# Side-chain swaps in a minibinder against peptidyl-tRNA hydrolase

Target, peptidyl-tRNA hydrolase from Nematocera (possibly one domain of it): MVLVVRSDLGLRKGKIASQCAHAAVMCYMRSASVNQAKLNSWLVQGQPKIVVKVENLEEMVEIAKKANEKRVVAEIVRDAGRTQISSGTETVLGLGPDSSDVIDSLAGHLKLL

Starting minibinder, 63 residues: GKVIIDVYFQGDTINIVGVKVEKIEDGVVVETVEAISITFEQLEKILLRMVDEDDEVVINFVQ

Computed backbone of the complex, before any changes:
Amino acid sequence: MVLVVRSDLGLRKGKIASQCAHAAVMCYMRSASVNQAKLNSWLVQGQPKIVVKVENLEEMVEIAKKANEKRVVAEIVRDAGRTQISSGTETVLGLGPDSSDVIDSLAGHLKLL
Amino acid sequence: GKVIIDVYFQGDTINIVGVKVEKIEDGVVVETVEAISITFEQLEKILLRMVDEDDEVVINFVQ
């Protein structure tokens, strides 16, 4: 599983952790429905998660689009916000769990967070 | 230091059943927060308080 964080938002580490937790649960639940064998393998391996970054929303959305085209689980977390101004801001894209080759084709070029 | 987050959820829902968050300094647990039936927003408030920028963060999912 790869978690893609928007570095342009300047999120504190505690918020990054919570948004990543949310994205990983969303990926888990979707994978339980459509990729049970890959999910079970990921669980047995100790739930490996790699955190990478993108610099803007456009990069995140393009990766999510490519993931859907390859039939890879892709889940975007939106920040709840406090007022209407920041509500619904995309913060983290979760990818997979899926094979290393497929995940690398989508996000292998991204820097570690 | 290190912060370990155990997230407990029901297998077929995205609702958090509970969390256990431990802060570790020099191999010693210095703070523990346990909560049940919380939202991701409530988890975020806990983590914003407990996680320092230089901490290693580990997240475990428990069914």

The site followed a helical stretch of the target, from a basic end at Lys13 and Lys15, past the small side chains of Ala17 and Ala21, to a hydrophobic patch at Val25, Tyr28 and Met29. Alongside it, the binder's fourth strand made backbone hydrogen bonds to target Gln47 and Lys49.

All structures and binding outcomes here were computed by a prediction model, and none was measured experimentally. Each mutant was built on and compared with the template, meaning the best design up to that point. Swapped residues always belong to the binder.

## 1. Ile14Pro

Ile14, in a binder loop, only grazed target Val25 and Met29. The swap was predicted to be harmless but brought no gain, so the template was unchanged. Proline packed against target Met29, and a few contacts formed elsewhere, apparently to little net effect.

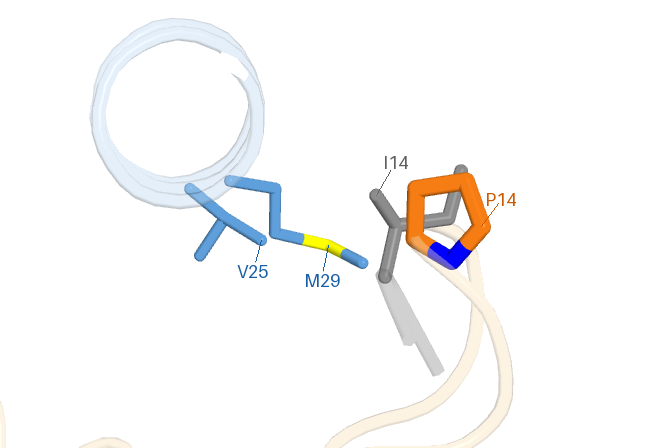
Ile14Pro beside target Val25 and Met29, with the old side chain in gray, the new one in orange and target residues in blue. The close-ups each come from a single predicted structure, whose polar contacts are dashed; the text goes by what most predictions agree on, which may be fewer bonds.

## 2. Phe9Leu

The loop residue Phe9 lay against target Tyr28 and Met29. Replacing it gave a large predicted gain, and this mutant became the template. Leucine kept both contacts and added target Val25, suggesting that a smaller, branched side chain fitted this hydrophobic patch better than a rigid ring.

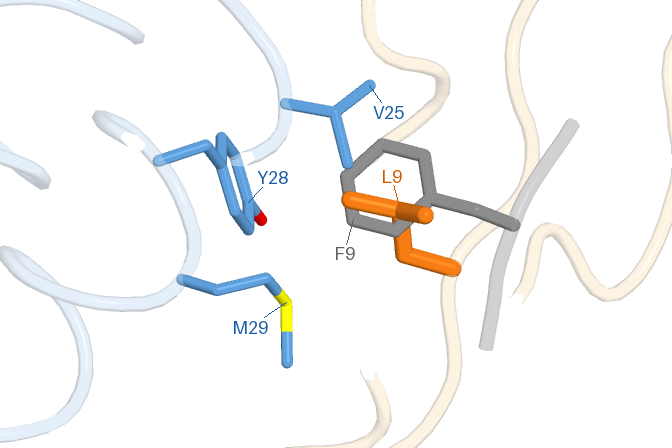
Phe9Leu with target Val25, Tyr28 and Met29.

## 3. Glu41Asp + Glu44Asp

On the binder helix, Glu41 formed a salt bridge with target Arg82. Glu44 formed another with target Lys15 and hydrogen-bonded to Ser18 and Gln19. By the model, the mutant was far less likely to bind.

Both salt bridges survived, but Asp44 lost the bond to target Gln19. Aspartate is one methylene shorter than glutamate, so reach may have mattered as well as charge, although the two swaps were not separated.

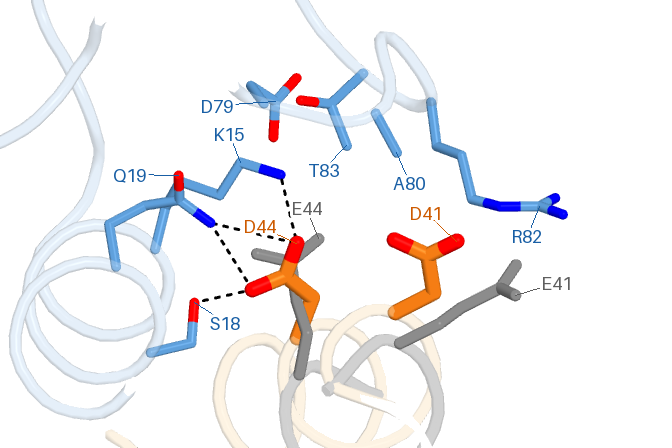
Glu41Asp + Glu44Asp with target Lys15, Ser18, Gln19, Asp79 and Arg82.

## 4. Val51Ala + Phe61Val

Binder Val51, in a loop, rested on target Lys13 and Gly14, while Phe61 on the fourth strand contacted target Ala24, Val25, Tyr28, Trp42 and Gln47. The pair was predicted to be harmful. Ala51 hardly reached its partners, and Val61 packed only against target Ala24 and Tyr28, though its backbone bond to Gln47 held. Less buried nonpolar surface at either position could account for the loss.

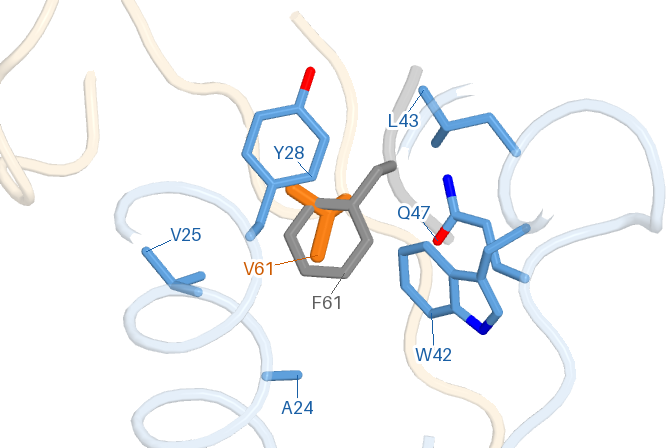
Phe61Val with target Ala24, Val25, Tyr28, Trp42 and Gln47.

## 5. Asp52Val + Glu53Gly

In the loop after the binder helix, Asp52 brushed target Lys13, whereas Glu53 lay against target Arg12 and Lys13 and hydrogen-bonded to the Lys13 backbone. A large predicted loss followed.

Val52 made no lasting contact, Gly53 scarcely met target Lys13, and binder Asp55 lost its backbone bond to that lysine. Removing two acidic groups beside a basic patch, while adding a flexible glycine, probably loosened the loop's hold.

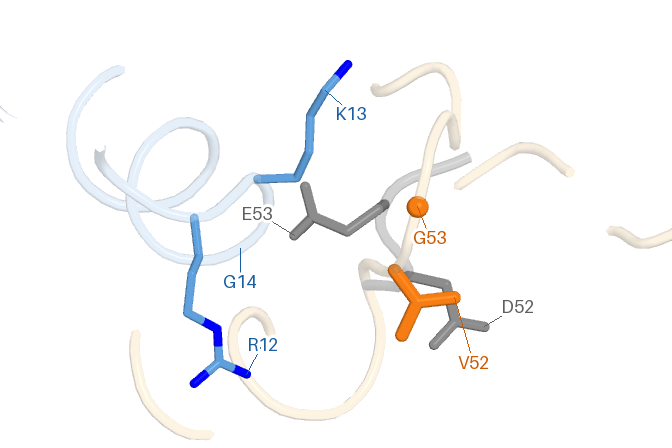
Asp52Val + Glu53Gly with target Arg12, Lys13 and Gly14.

## 6. Glu53Lys + Gln63Lys

Glu53 engaged target Arg12 and Lys13, and the C-terminal Gln63 lightly touched target Tyr28 and Leu43. The two lysines were predicted to destabilize the complex severely. Lys63 remained peripheral, while Lys53 gave up the packing and the hydrogen bond. Position 53 was the likelier cause, since a charged lysine cannot accept that bond and would be repelled by the basic patch.

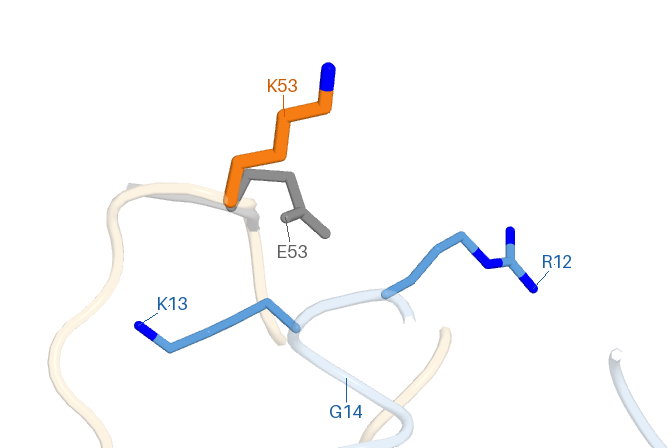
Glu53Lys with target Arg12, Lys13 and Gly14.

## 7. Phe40Leu + Leu48Glu + Asn60Asp

From the binder helix, Phe40 contacted target His22 and Val25, and Leu48 contacted target Gly14, Lys15 and Thr83. Asn60, on the fourth strand, hydrogen-bonded to target Gln47. The combination was predicted to be very harmful.

Leu40 kept its partners, but Asp60 lost the hydrogen bond. Glu48 gained a salt bridge to target Lys15 while sitting near the like-charged Asp79, and binder Glu44 and Leu47 both shed contacts. The cost may have been shared among these changes.

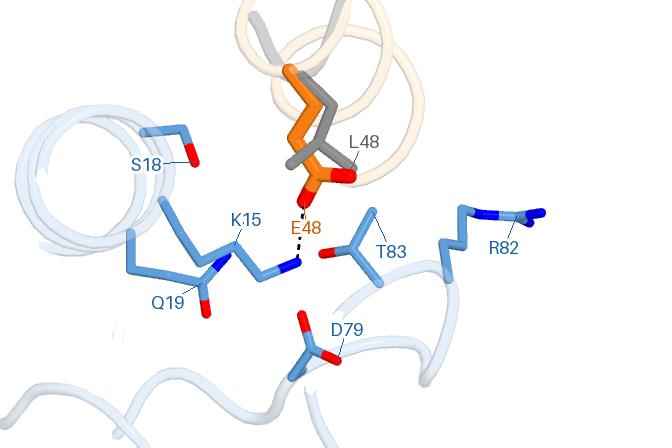
Leu48Glu with target Lys15, Asp79 and Thr83, the old binder superimposed on the new pose.

## 8. Leu9Trp + Thr13Ser

Leu9 sat on target Val25, Tyr28 and Met29, and the nearby loop residue Thr13 skimmed target Met29. The model made this mutant much less likely to bind. Both new residues kept the same partners, but binder Leu48, Val57 and Ile59 lost contacts along the target helix as others formed. The bulky indole may have shifted the binder's seating, though a contribution from Ser13 could not be excluded.

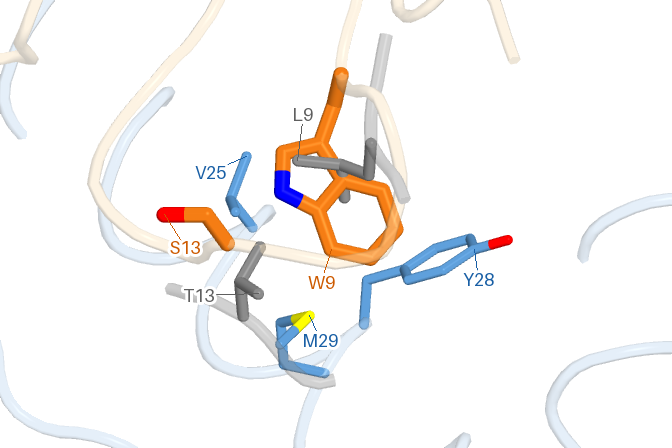
Leu9Trp + Thr13Ser with target Val25, Tyr28 and Met29.

## 9. Phe61Ile

Phe61 spanned target Ala24, Val25, Tyr28, Trp42 and Gln47. Predicted binding was essentially unchanged, and the swap was not kept. Isoleucine no longer packed against target Trp42 or Gln47, but retained the other contacts and the backbone bond, while binder Leu47 and Ile59 each gained packing. An aromatic ring therefore seemed dispensable here.

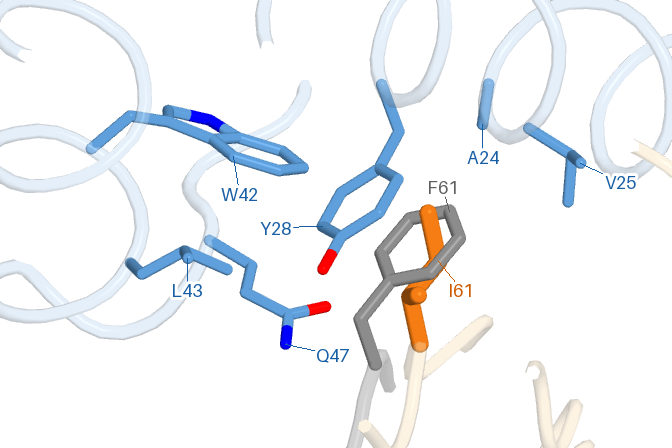
Phe61Ile with target Ala24, Val25, Tyr28, Trp42 and Gln47.

## 10. Ile14Pro

In the template carrying Leu9, Ile14 had no persistent contact with the target. Here proline produced a predicted loss. It only grazed target Met29, and the contacts did not explain why a swap that was neutral in the starting design fared worse in this one.

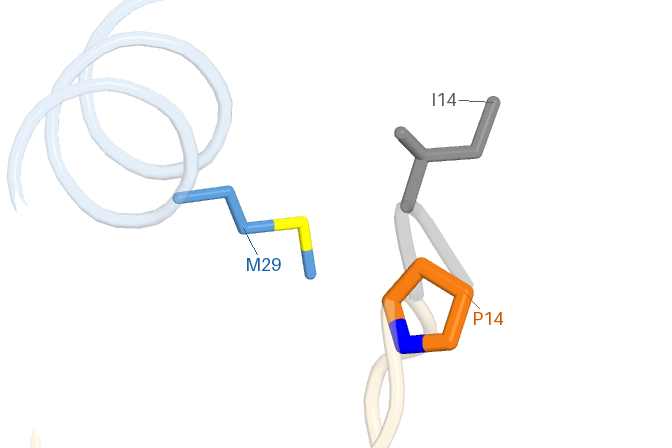
Ile14Pro with target Met29.

## 11. Glu53Trp

Glu53, which packed against target Arg12 and Lys13 and bonded to the Lys13 backbone, was now changed alone. Tryptophan was predicted to be strongly destabilizing. It kept only a faint contact with target Lys13. Together with mutants 5 and 6, this suggested a need for an acidic hydrogen-bond acceptor, for which bulk was no substitute.

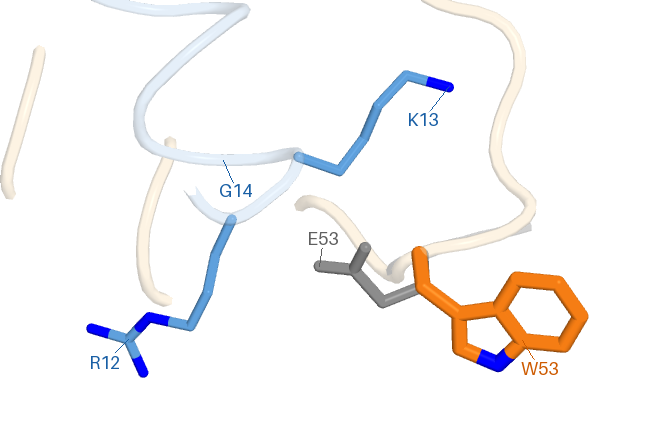
Glu53Trp with target Arg12, Lys13 and Gly14.

## 12. Leu9Pro + Glu41Asp + Leu48Glu

Leu9 covered the target's hydrophobic patch, Glu41 paired with target Arg82, and Leu48 lay on target Gly14, Lys15 and Thr83. The mutant was less likely to bind, by the model.

Asp41 preserved the salt bridge, but Pro9 lost target Val25, Glu48 made only glancing contacts, and binder Glu44 lost its bond to target Ser18. Poorer packing at position 9 or 48 was a plausible cause.

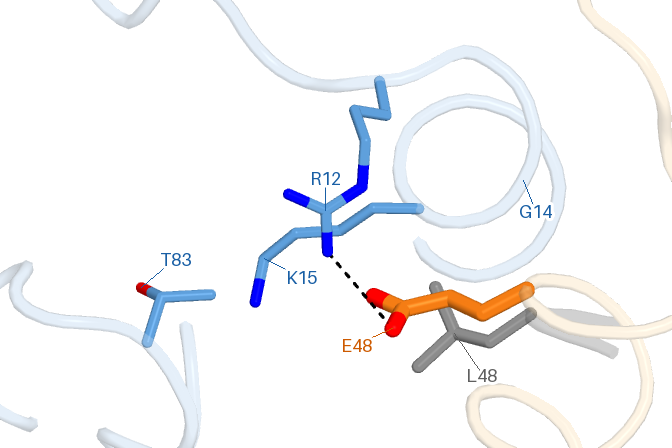
Leu48Glu with target Arg12, Gly14, Lys15 and Thr83.

## 13. Leu47Gln + Asp52Asn

Leu47, on the binder helix, faced target Ala17 and Ser18, while Asp52 lay at the fringe of target Lys13. The predicted loss was large. The model could not place the binder reliably, so no new contacts could be read. Burying a polar amide against the target's alanine may have been costly, as may the loss of charge at position 52.

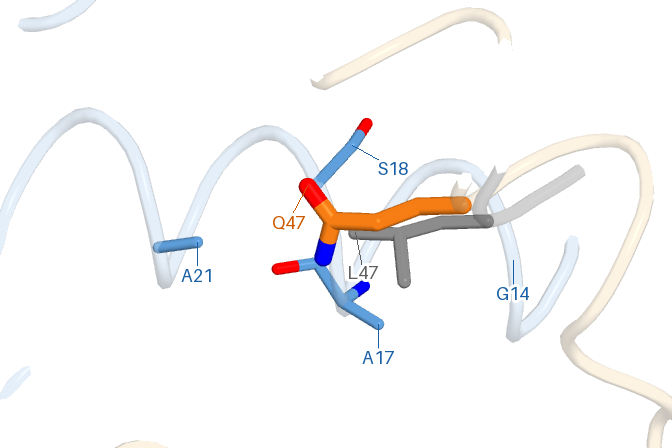
Leu47Gln with target Gly14, Ala17, Ser18 and Ala21.

## 14. Ile14Pro + Phe61Ile

Ile14 lacked a stable target partner, and Phe61 reached from target Ala24, Val25 and Tyr28 across to Trp42 and Gln47. Together the swaps were predicted to be helpful, and the mutant became the template.

Pro14 packed against target Met26 and Met29, and Ile61 against target Ala24, Val25 and Tyr28. Binder Phe40, Glu44 and Leu47 also gained contacts, although Val57 eased off target Ala17. Neither swap had helped alone, so the two probably allowed a better seating only in combination.

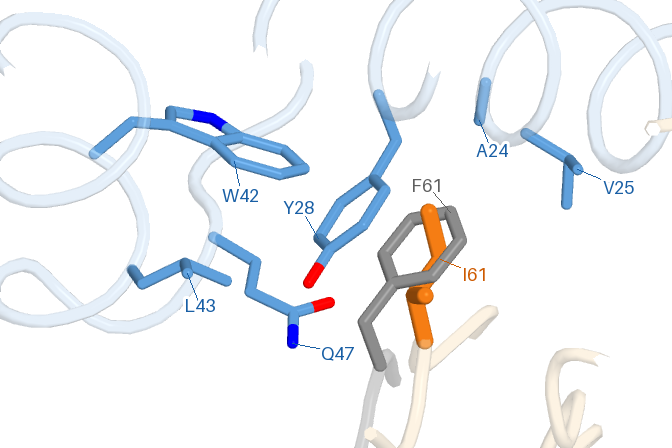
Phe61Ile with target Ala24, Val25, Tyr28, Trp42 and Gln47.

## 15. Val7Leu + Glu44Leu + Gln63Thr

Val7, on the first strand, just reached target Val25. Glu44 paired with target Lys15 and hydrogen-bonded to Ser18, Gln19 and Thr83, while Gln63 bonded to target Tyr28 and touched Leu43. The swaps were predicted to destabilize the complex greatly.

No dependable binding arrangement emerged. Leucine can make none of the polar side-chain interactions of Glu44, which made that swap the leading suspect, though it was not tested alone.

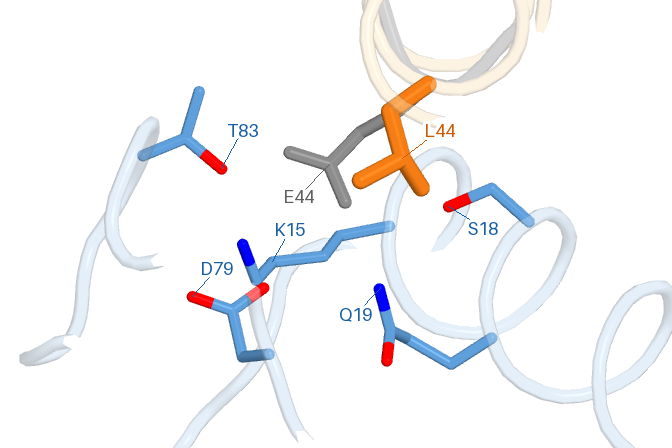
Glu44Leu with target Lys15, Ser18, Gln19, Asp79 and Thr83, the mutant superimposed on the template's pose.

## 16. Leu47Thr + Val51Gln

Leu47 covered target Gly14, Ala17 and Ser18, and binder Val51 met target Lys13 and Gly14. This pair was predicted to be harmful. Both new residues hydrogen-bonded to the backbone of target Gly14, but their packing shrank, and binder Glu53 lost its grip on target Lys13. The new polar bonds apparently did not repay those losses.

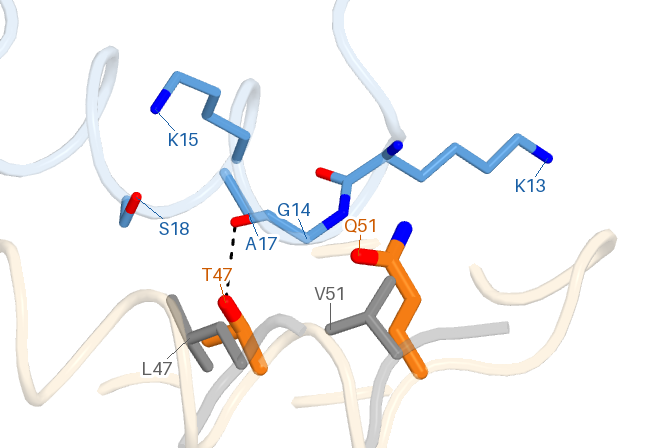
Leu47Thr + Val51Gln with target Lys13, Gly14, Ala17 and Ser18.

## 17. Lys45Glu

Lys45, on the binder helix, made no sustained contact with the target. The charge reversal was predicted to be neutral and was not carried forward. Glu45 did form a salt bridge with target Arg82, but ion pairs at an interface rim compete with water, which may explain the lack of benefit.

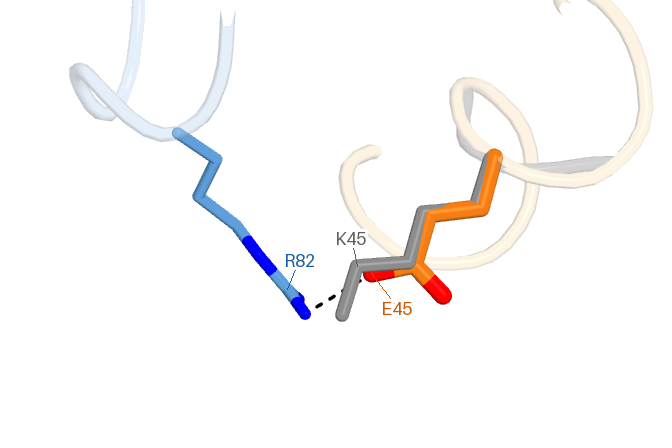
Lys45Glu with target Arg82.

## 18. Pro14Ser + Glu41Asp

Pro14 rested on target Met26 and Met29, and Glu41 on target Arg82. By the model, the mutant was about as likely to bind as the template, which was retained. Ser14 kept target Met26, Asp41 formed a salt bridge with target Arg82, and binder Leu9 lost target Met29. This tolerance of Asp41 hinted that Glu44Asp had been the costlier swap in mutant 3.

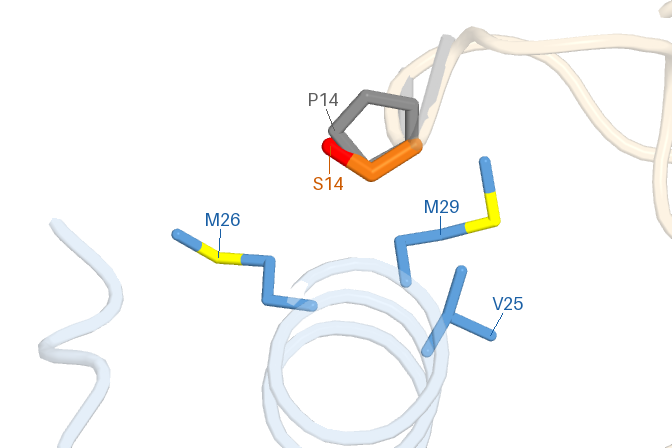
Pro14Ser with target Val25, Met26 and Met29.

## 19. Thr13Asp + Ile36Asp + Val57Phe

Of the two loop residues, Thr13 skimmed target Met29 and Ile36 had no regular target partner. Val57, on the fourth strand, only brushed target Ala17. The result was a predicted gain, and the mutant became the template.

Neither aspartate added a contact, whereas Phe57 packed against the target's Lys13, Ile16, Ala17, Cys20 and Val51. The ring probably filled a largely nonpolar space that valine had left open, outweighing a few contacts lost elsewhere, but no mutant separated it from the added negative charges.

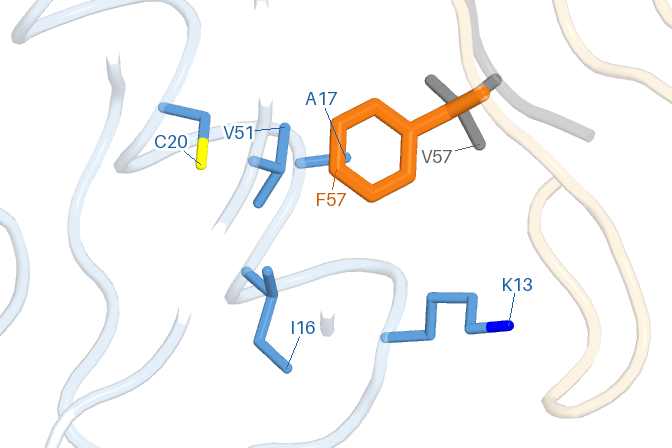
Val57Phe with the target's Lys13, Ile16, Ala17, Cys20 and Val51.

## The final design and the target's preferences

Mutant 19 was the best design overall and, by the model, far more likely to bind than the start. It carried Phe9Leu + Thr13Asp + Ile14Pro + Ile36Asp + Val57Phe + Phe61Ile, and its interface was predicted with confidence.

Final sequence: GKVIIDVYLQGDDPNIVGVKVEKIEDGVVVETVEADSITFEQLEKILLRMVDEDDEFVINIVQ

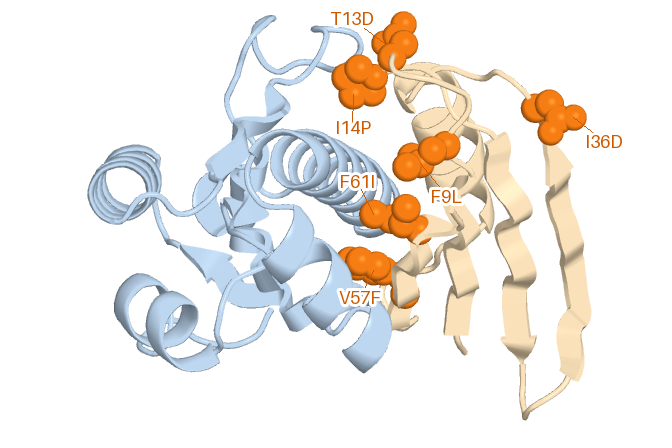
The final complex, with the target in pale blue, the binder in pale orange and side chains that differ from the start as orange spheres.

The predictions favored nonpolar side chains sized to each part of the target helix. Leucine was the best residue tried at binder position 9, against target Val25, Tyr28 and Met29, while position 57 appeared to have room for phenylalanine beside target Ile16, Ala17 and Cys20. Binder Phe40, Leu47, Leu48, Val51 and Ile59 completed this face. Position 61 accepted phenylalanine or isoleucine, the latter helping when introduced with Pro14.

Toward the target's basic end, the predictions favored glutamate at binder position 53, against target Arg12 and Lys13, and probably at position 44, where it reached both Lys15 and Gln19 of the target. An extra salt bridge to target Arg82 brought no predicted benefit. The changes to avoid, inferred mostly from combined swaps, were replacing either glutamate, placing an aromatic ring at position 9, and putting polar side chains at binder positions 47, 48 or 51.